Engineer: The target is a bacterial universal stress protein, and the site combines an acidic helix face with a neighbouring strand. How does a nanobody satisfy charged side chains and exposed backbone groups that water already serves well?

The target sequence is: MFKHILVPTDGSPLSQEAVTRAVSFAREAGARITFFCAVQPAPKMYYGAGAIFDTHTFATFREKMLGTANDILDAAGKIAEKAGVECGTVALVSEEPYEAIIEAASKNGCDLIFMASHGRRGISGLLLGSETQKVLTHSTIPVLVHRSGYRELPVDKNRD

The starting nanobody is: EVQLVESGGGLVQPGGSLRLSCAASGVDLLAGPSGWFRQAPGKGREFVATHRVTSSGARTNYADSVKGRFTISRDNAGNSVYLQMNSLRAEDTAVYYCLFRENYWRGGGGSLDYWGQGTQVTVSS

The predicted pose of the binder on its target:
């Protein structure tokens, strides 16, 4: 039985669904959760475009990114708290989210990764986002993937 | 490879002030709560103050015994957290420890905590 679940989240709508599902799962399993947010460093286009000129500008940008991650994690933690699920939160700056996810699971003694099929840059038409595919490829522990849980298909008025 | 290094302790008279600094390496203090604990001789460690960066600024909390006298803050450009201690009293005498919680557990227990080596604060006539 699972005892400690790593739940990556990036604040996207799909990852918020995954958080809710993971909390319900953990409550029924009697497991605890570590919520994890990998924050990418400043994009190279911002970094190389001259938009960042000094140390203060870099510090302010990094503070905003990590502050946003902390808000995302605190919101997830409140969902777990209200459900009576013991939880922790971890934020980390990483260029490779999938590596950070796997390492965080190991470091925290997690026995399951429970994650969304797509992250912030979700691409319609793909079953799995690139980071989720990489986690599935490289993880040594079970991975539970929450897909876009509901496909509210528009009514196709041209069906014959 | 994670290090938290405190500085700024010393001997001060009652009513005096000190500013403690905690410089971090190998961890990003913005990524989780950080703060200060203290340990008086013969006592356990007690909470003093915490700081957590949010999208709108910061959330701070203080022990009742230090509210209004101590202020926690962080360096805008660096990876440091500070404790400004004013109106010091004899009961503030303790070793002050910097703490960073990489995995912040709600309800305690099981945290991945990093502690500094401590800096002595002595308030004496």
């Amino acid at each position: 039985m699972f005892k400690h679940i790593l739940v990556p989240t990036d604040g996207s709508p799909l990852s918020q669904e995954a958080v809710t599902r993971a909390v319900s799962f953990a409550r029924e399993a009697g497991a605890r959760i570590t919520f994890f947010c990998a924050v990418q460093p400043a994009p190279k286009m911002y970094y190389g475009a001259g938009a960042i000129f000094d140390t203060h500008t870099f510090a302010t940008f990094r503070e905003k990114m990590l502050g946003t991650a902390n808000d995302i994690l605190d919101a997830a933690g409140k969902i777990a708290e209200k459900a009576g699920v013991e939880c922790g939160t971890v934020a980390l700056v990483s260029e490779e989210p999938y590596e950070a996810i796997i390492e965080a699971a190991s470091k925290n003694g997690c026995d399951l990764i429970f994650m969304a099929s797509h992250g912030r840059r979700g691409i319609s038409g793909l079953l799995l986002g690139s980071e989720t595919q990489k986690v599935l490829t490289h993880s040594t522990i079970p991975v539970l993937v929450h897909r876009s849980g509901y496909r509210e298909l528009p009514v196709d008025k041209n069906r014959d | 490879e994670v290090q938290l290094v405190e500085s700024g302790g010393g001997l001060v008279q009652p009513g005096g002030s000190l500013r403690l600094s905690c410089a971090a390496s190998g961890v990003d203090l913005l990524a989780g709560p950080s703060g200060w604990f203290r340990q008086a001789p013969g006592k356990g460690r007690e909470f003093v103050a915490t700081h957590r960066v949010t999208s709108s600024g910061a959330r701070t909390n203080y022990a009742d015994s230090v509210k209004g006298r101590f202020t926690i803050s962080r360096d805008n450009a660096g990876n440091s957290v500070y404790l400004q201690m004013n109106s010091l009293r004899a009961e503030d005498t303790a070793v002050y420890y910097c703490l960073f919680r990489e995995n912040y557990w709600r309800g305690g227990g099981g945290s991945l905590d990093y502690w500094g080596q401590g800096t002595q604060v002595t308030v004496s006539s």

Analyst: Its contacts have to repay the cost of displacing that water. All structures and binding outcomes here are computed, with no measurements behind them. Numbering runs sequentially along each chain, without an antibody scheme. Each step is compared with the reference, the best design so far.

Engineer: The binder's Gly32, in CDR1, has no steady target contact. Does G32L weaken or strengthen binding?

Analyst: Neither; predicted binding is steady. Leucine finds no lasting partner either. The binder's Ala31 gains packing on target Leu66, while its Leu30 loses its contacts, so the loop seems merely to trade interactions. The starting design remains the reference.

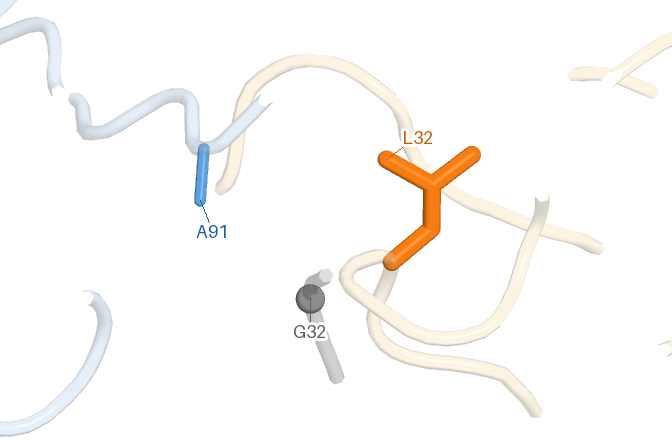
G32L near target Ala91, with the old side chain gray, the new one orange and target residues blue. Dashes in these pictures mark polar contacts in a single prediction; only those that persist from model to model count as bonds in the text.

Engineer: In CDR3, Asn103 packs against target Gly88 and hydrogen-bonds to Asn108 and the Thr89 backbone. Does N103H give better affinity than the reference?

Analyst: No, about equal predicted affinity, so Asn103 stays. Histidine keeps the Gly88 and Asn108 contacts and adds packing on Val90, which may offset the lost Thr89 bond.

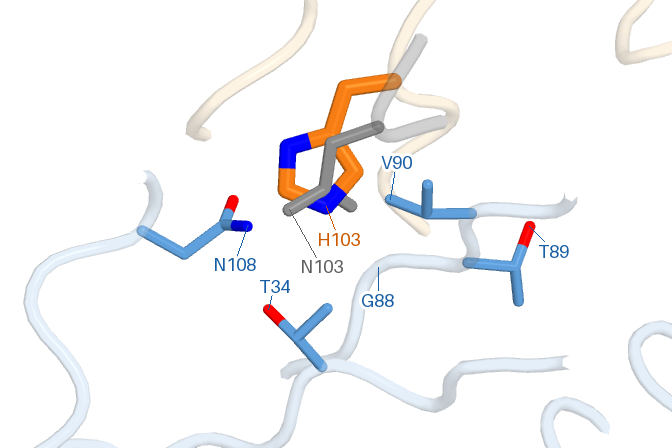
N103H with target Gly88, Thr89, Val90 and Asn108.

Engineer: Arg52, in CDR2, lies against target Asn70 and forms a salt bridge with Asp74. Does the R52N variant hold on more tightly?

Analyst: Seemingly not; its modelled grip stays similar, and Arg52 is retained. Asparagine only grazes Asn70, and the binder's Arg59 also loses its bridge to Asp74. Such ion pairs may earn little once desolvation is paid for.

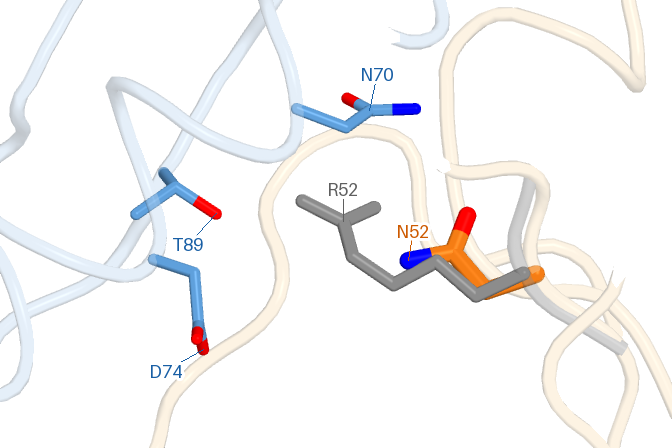
R52N with target Asn70, Asp74 and Thr89.

Engineer: Trp105, in CDR3, rests on target His4, Arg32, Glu86 and Cys87. Rate W105F: helps, hurts, or neutral?

Analyst: It helps in the prediction and becomes the reference. Phenylalanine gives up His4, keeps the others and picks up Gly88. With no side chain, that glycine may let a flat ring settle close to the strand.

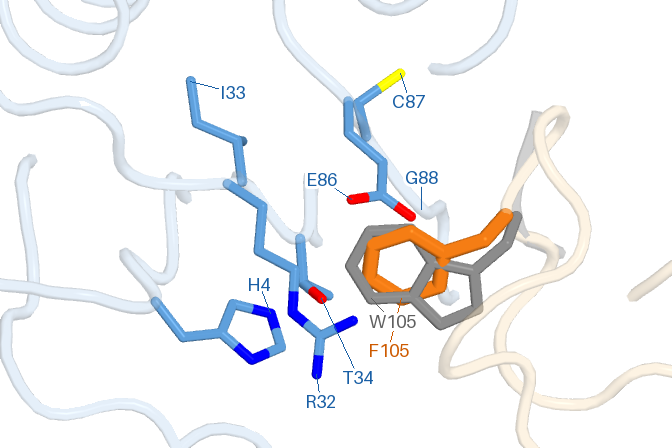
W105F with target His4, Arg32, Glu86, Cys87 and Gly88.

Engineer: Asp28, in CDR1, makes a salt bridge with target Arg62. In brief, what is the expected effect of D28W?

Analyst: Essentially no effect on binding is expected, so Asp28 stays. Tryptophan packs against Arg62 and Val93, and the binder's Ala31 reaches target Ala91. The added packing plausibly just replaces the ion pair.

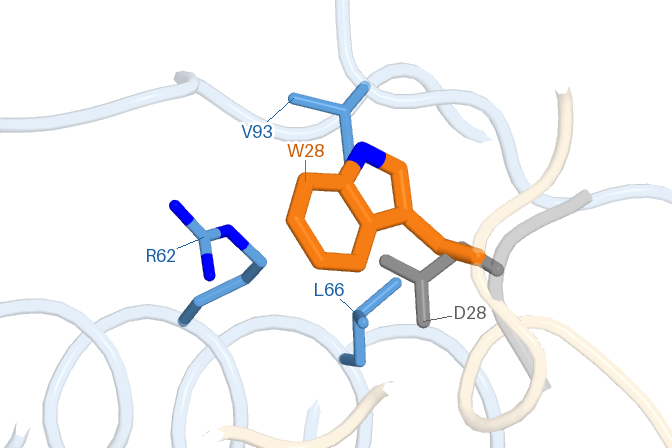
D28W with target Arg62, Leu66 and Val93.

Engineer: Phe105 covers target Arg32, Glu86, Cys87 and Gly88. Should I expect F105Y to leave binding intact, or change it?

Analyst: Expect a change for the worse, so Phe105 stays. Tyrosine hydrogen-bonds to target His4 and Thr34 but no longer packs on Arg32 or Glu86. Satisfying the hydroxyl may draw the ring off a more valuable surface.

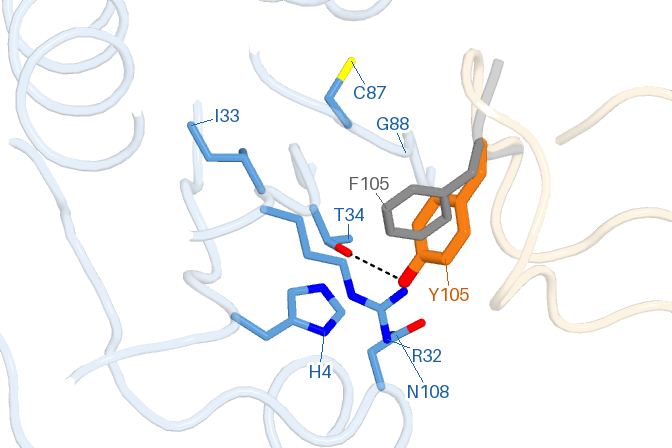
F105Y with target His4, Arg32, Thr34, Cys87 and Gly88.

Engineer: Val53, in CDR2, touches target Glu63 and Gly67, and its backbone bonds to Asn70. Does V53H weaken or strengthen binding?

Analyst: It strengthens predicted binding greatly and becomes the reference. Histidine keeps those contacts, adds packing on Leu66 and hydrogen-bonds to the backbone at Glu63 and Gly67. Its polar ring seems suited to the opening that glycine leaves on the helix. Among other shifts, the binder's Tyr114 gains a bond to target Lys107.

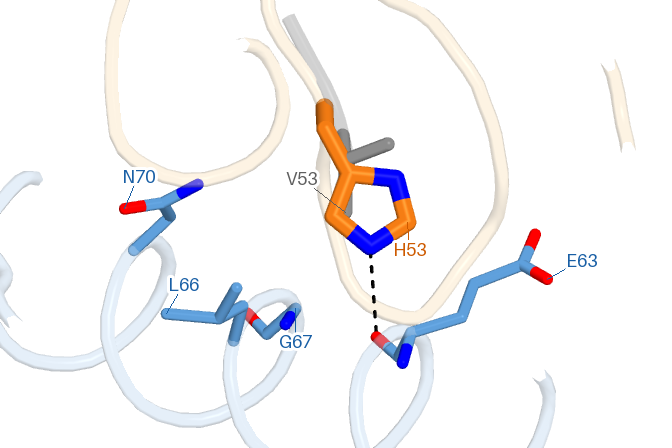
V53H with target Glu63, Leu66, Gly67 and Asn70.

Engineer: Next come A31G, F105L and Y114F together. Ala31 packs on target Ala91, Phe105 covers the patch around Cys87, and Tyr114 bonds to Lys107. Do they give better affinity?

Analyst: No, poorer predicted affinity, and the reference stands. Gly31 and Leu105 only skim the target, and Phe114, lacking the hydroxyl, loses Lys107. The binder's Arg106 gains contacts, apparently too little to compensate. No single mutation can be blamed.

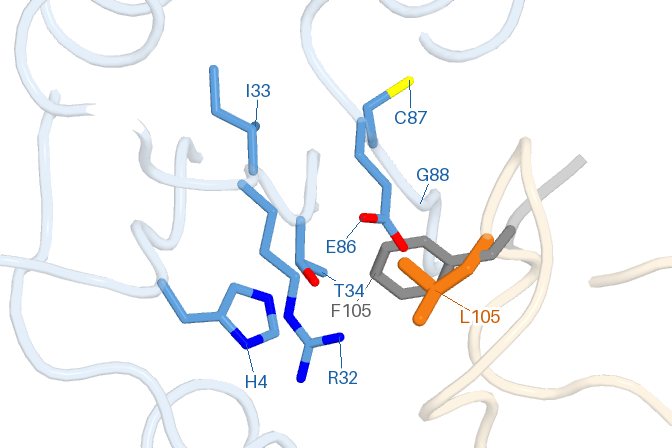
F105L with target Arg32, Glu86, Cys87 and Gly88.

Engineer: Now L30G, R52Y and F105W. Leu30 packs on target Glu63 and Leu66 and bonds through its backbone to Asn70. Arg52 contacts Asn70 and Asp74, and Phe105 sits as before. Does this variant hold on more tightly?

Analyst: Seemingly yes, by the prediction, and all three carry forward. Gly30 keeps only the backbone bond. Tyr52 lies on Asn70 and Asp74 and hydrogen-bonds to the latter. Trp105 now spans both His4 and Gly88 and bonds to Glu86, while the binder's Arg106 pairs backbones with target Cys87. Tryptophan may fit better in this setting than it did originally, but the credit belongs to the set.

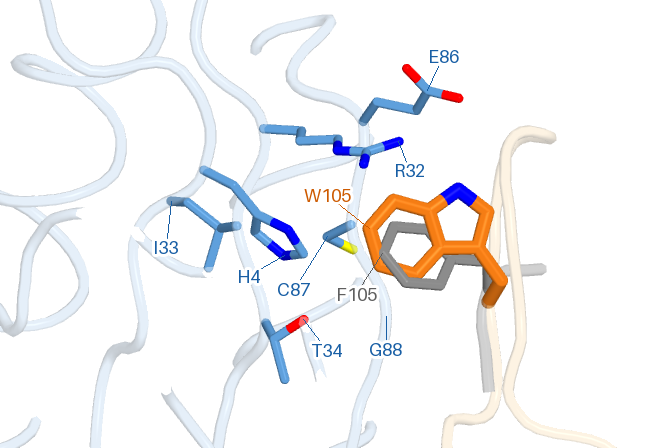
F105W with target His4, Arg32, Glu86, Cys87 and Gly88.

Engineer: In CDR3, Tyr104 pairs backbones with target Thr89, Gly109 has no steady contact, and Tyr114 bonds to Lys107. How do Y104S, G109I and Y114R rate together?

Analyst: They hurt predicted binding and are dropped. Ser104 preserves the backbone bond, Ile109 just brushes Glu86, and Arg114 puts positive charge beside Lys107. Repulsion is a plausible cause, though not isolated, and the binder's Arg106 also loses Thr89.

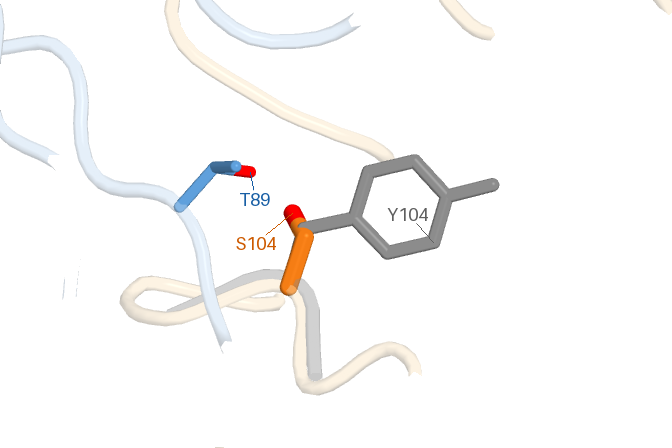
Y104S with target Thr89.

Engineer: Trp105 has that broad footprint from target His4 and Arg32 across to Gly88. What is the expected effect of W105A alone?

Analyst: It is expected to diminish binding, so Trp105 stays. Alanine scarcely reaches Cys87 and Gly88, and the Glu86 bond is gone. A methyl group presumably cannot cover what an aromatic face does.

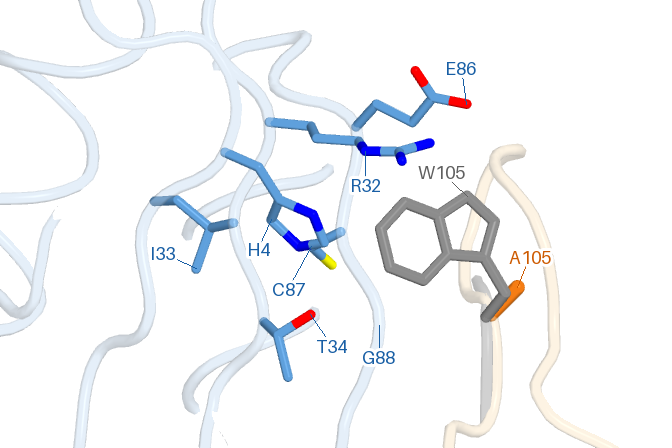
W105A with target His4, Arg32, Glu86, Cys87 and Gly88.

Engineer: Gly109 still has no regular partner on the target. Should G109R leave binding intact, or change it?

Analyst: It should leave predicted binding intact, and the reference is unchanged. Arginine makes no steady contact either, so its charge probably stays in solvent.

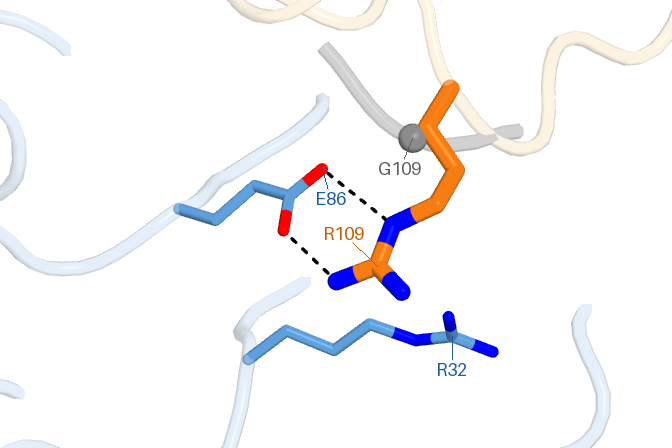
G109R with target Arg32 and Glu86.

Engineer: Tyr104 meets target Thr89 through a backbone hydrogen bond. Does Y104P weaken or strengthen binding?

Analyst: It weakens predicted binding severely and is dropped. Proline makes only glancing contact with the strand, the bond disappears, and the binder's Arg106 lets go of Thr89. Proline has no amide hydrogen and restricts the backbone, which probably disrupts the pairing that serine could keep.

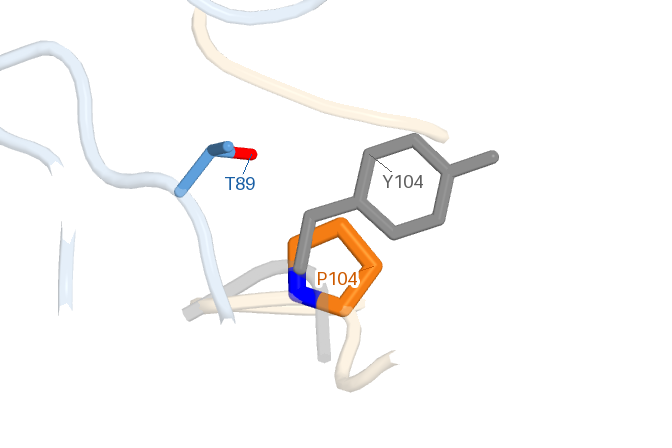
Y104P with target Thr89.

Engineer: Asn103 now hydrogen-bonds to target Thr34, Asn108 and the Thr89 backbone, and packs on Val90. Does N103S give better affinity?

Analyst: No, poorer predicted affinity, so Asn103 stays. Serine keeps only the Asn108 bond. Since histidine was tolerated earlier and touched Val90, the position seems to need reach as well as polarity.

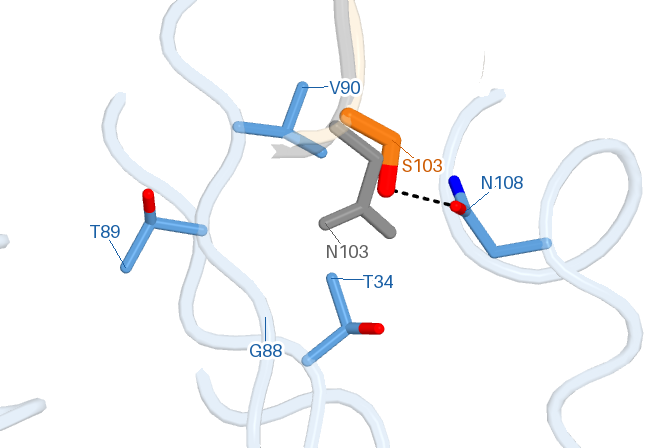
N103S with target Thr34, Thr89, Val90 and Asn108.

Engineer: Ser55, in CDR2, packs on target Gly67 and bonds to Asp71 through both side chain and backbone. Does the S55A variant hold on more tightly?

Analyst: Seemingly not; its modelled grip loosens sharply, and Ser55 stays. Alanine hardly touches Asp71, and the binder shifts its pose. Hydroxyl and backbone together probably clasp the carboxylate and fix the loop, which would explain so large an effect from removing one oxygen.

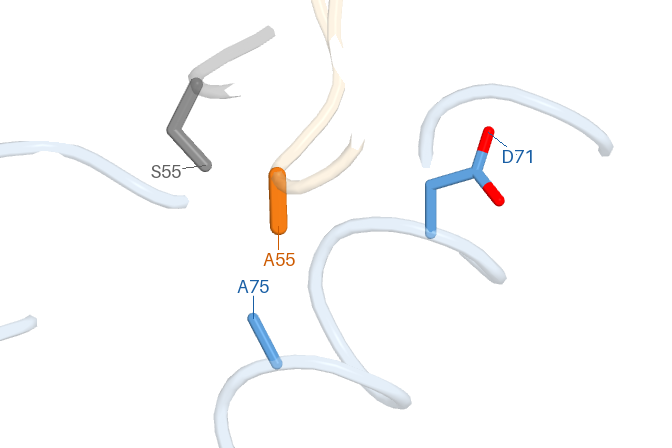
S55A with target Asp71 and Ala75, the old binder laid onto the new pose.

Engineer: Consider D28H, Y52L and N103V. Asp28 bridges to target Arg62 and touches Leu66, Tyr52 engages Asn70 and Asp74, and Asn103 has its network around Thr89. Helps, hurts, or neutral?

Analyst: The set hurts predicted binding badly and is dropped. His28 hydrogen-bonds to Arg62 and packs on Val93, Leu52 only grazes Asn70, and Val103 keeps just the Val90 packing. The binder's His53 also loses its bond to Glu63. Losing hydrogen bonds on both helix and strand is a likely cause, but the shares are unknown.

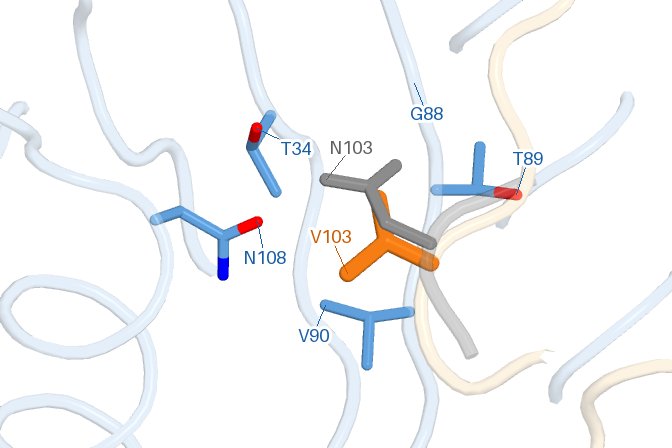
N103V with target Thr34, Thr89, Val90 and Asn108.

Engineer: Take Y52T, H53A and E102L. Tyr52 contacts target Asn70 and Asp74, His53 nestles against the helix around Gly67, and Glu102, in CDR3, bridges to Lys107. What is the expected effect?

Analyst: Binding is expected to diminish greatly, so the reference stands. Thr52 scarcely meets Asn70, Ala53 keeps only its backbone bond to Asn70, and Leu102 skims Thr89 and Val90 with no salt bridge. Losing His53 is a natural suspect given its earlier gain, though this step cannot separate the three.

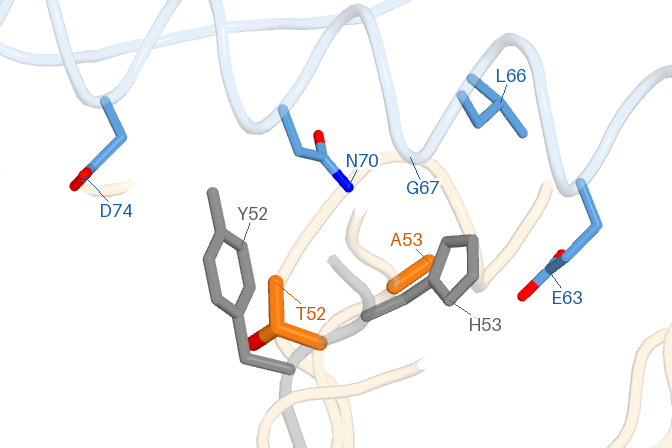
H53A and Y52T with target Glu63, Leu66, Gly67, Asn70 and Asp74.

Engineer: Which design is best overall?

Analyst: The one carrying L30G, R52Y and V53H, with Trp105 restored. Its predicted binding is far better than the start's, and its interface is modelled with confidence.

Its sequence is: EVQLVESGGGLVQPGGSLRLSCAASGVDLGAGPSGWFRQAPGKGREFVATHYHTSSGARTNYADSVKGRFTISRDNAGNSVYLQMNSLRAEDTAVYYCLFRENYWRGGGGSLDYWGQGTQVTVSS

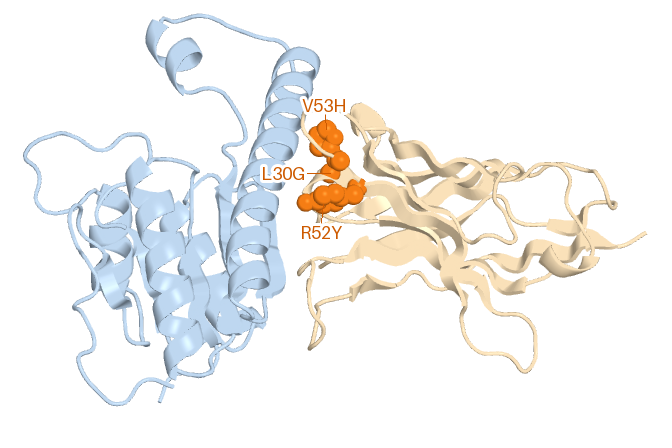
The final complex, with the target pale blue, the binder pale orange and side chains that differ from the start as orange spheres.

Engineer: What does this target want from a binder?

Analyst: On the helix, the predictions favor histidine at binder position 53, against target Glu63 through Gly67, and serine at 55 to hold Asp71. Tyr52 fits over Asn70 and Asp74, though its own contribution is not isolated.

Along the strand, they favor a polar side chain with enough reach at binder position 103, a backbone at 104 free to pair with target Thr89, and phenylalanine or tryptophan at 105, depending on context. The best design also meets target Lys107 with Glu102 and Tyr114.

They disfavor proline at binder position 104, alanine at 55, serine at 103, alanine or tyrosine at 105, and possibly positive charge near target Lys107. Extra bulk at binder positions 28, 32 or 109 brings no predicted gain.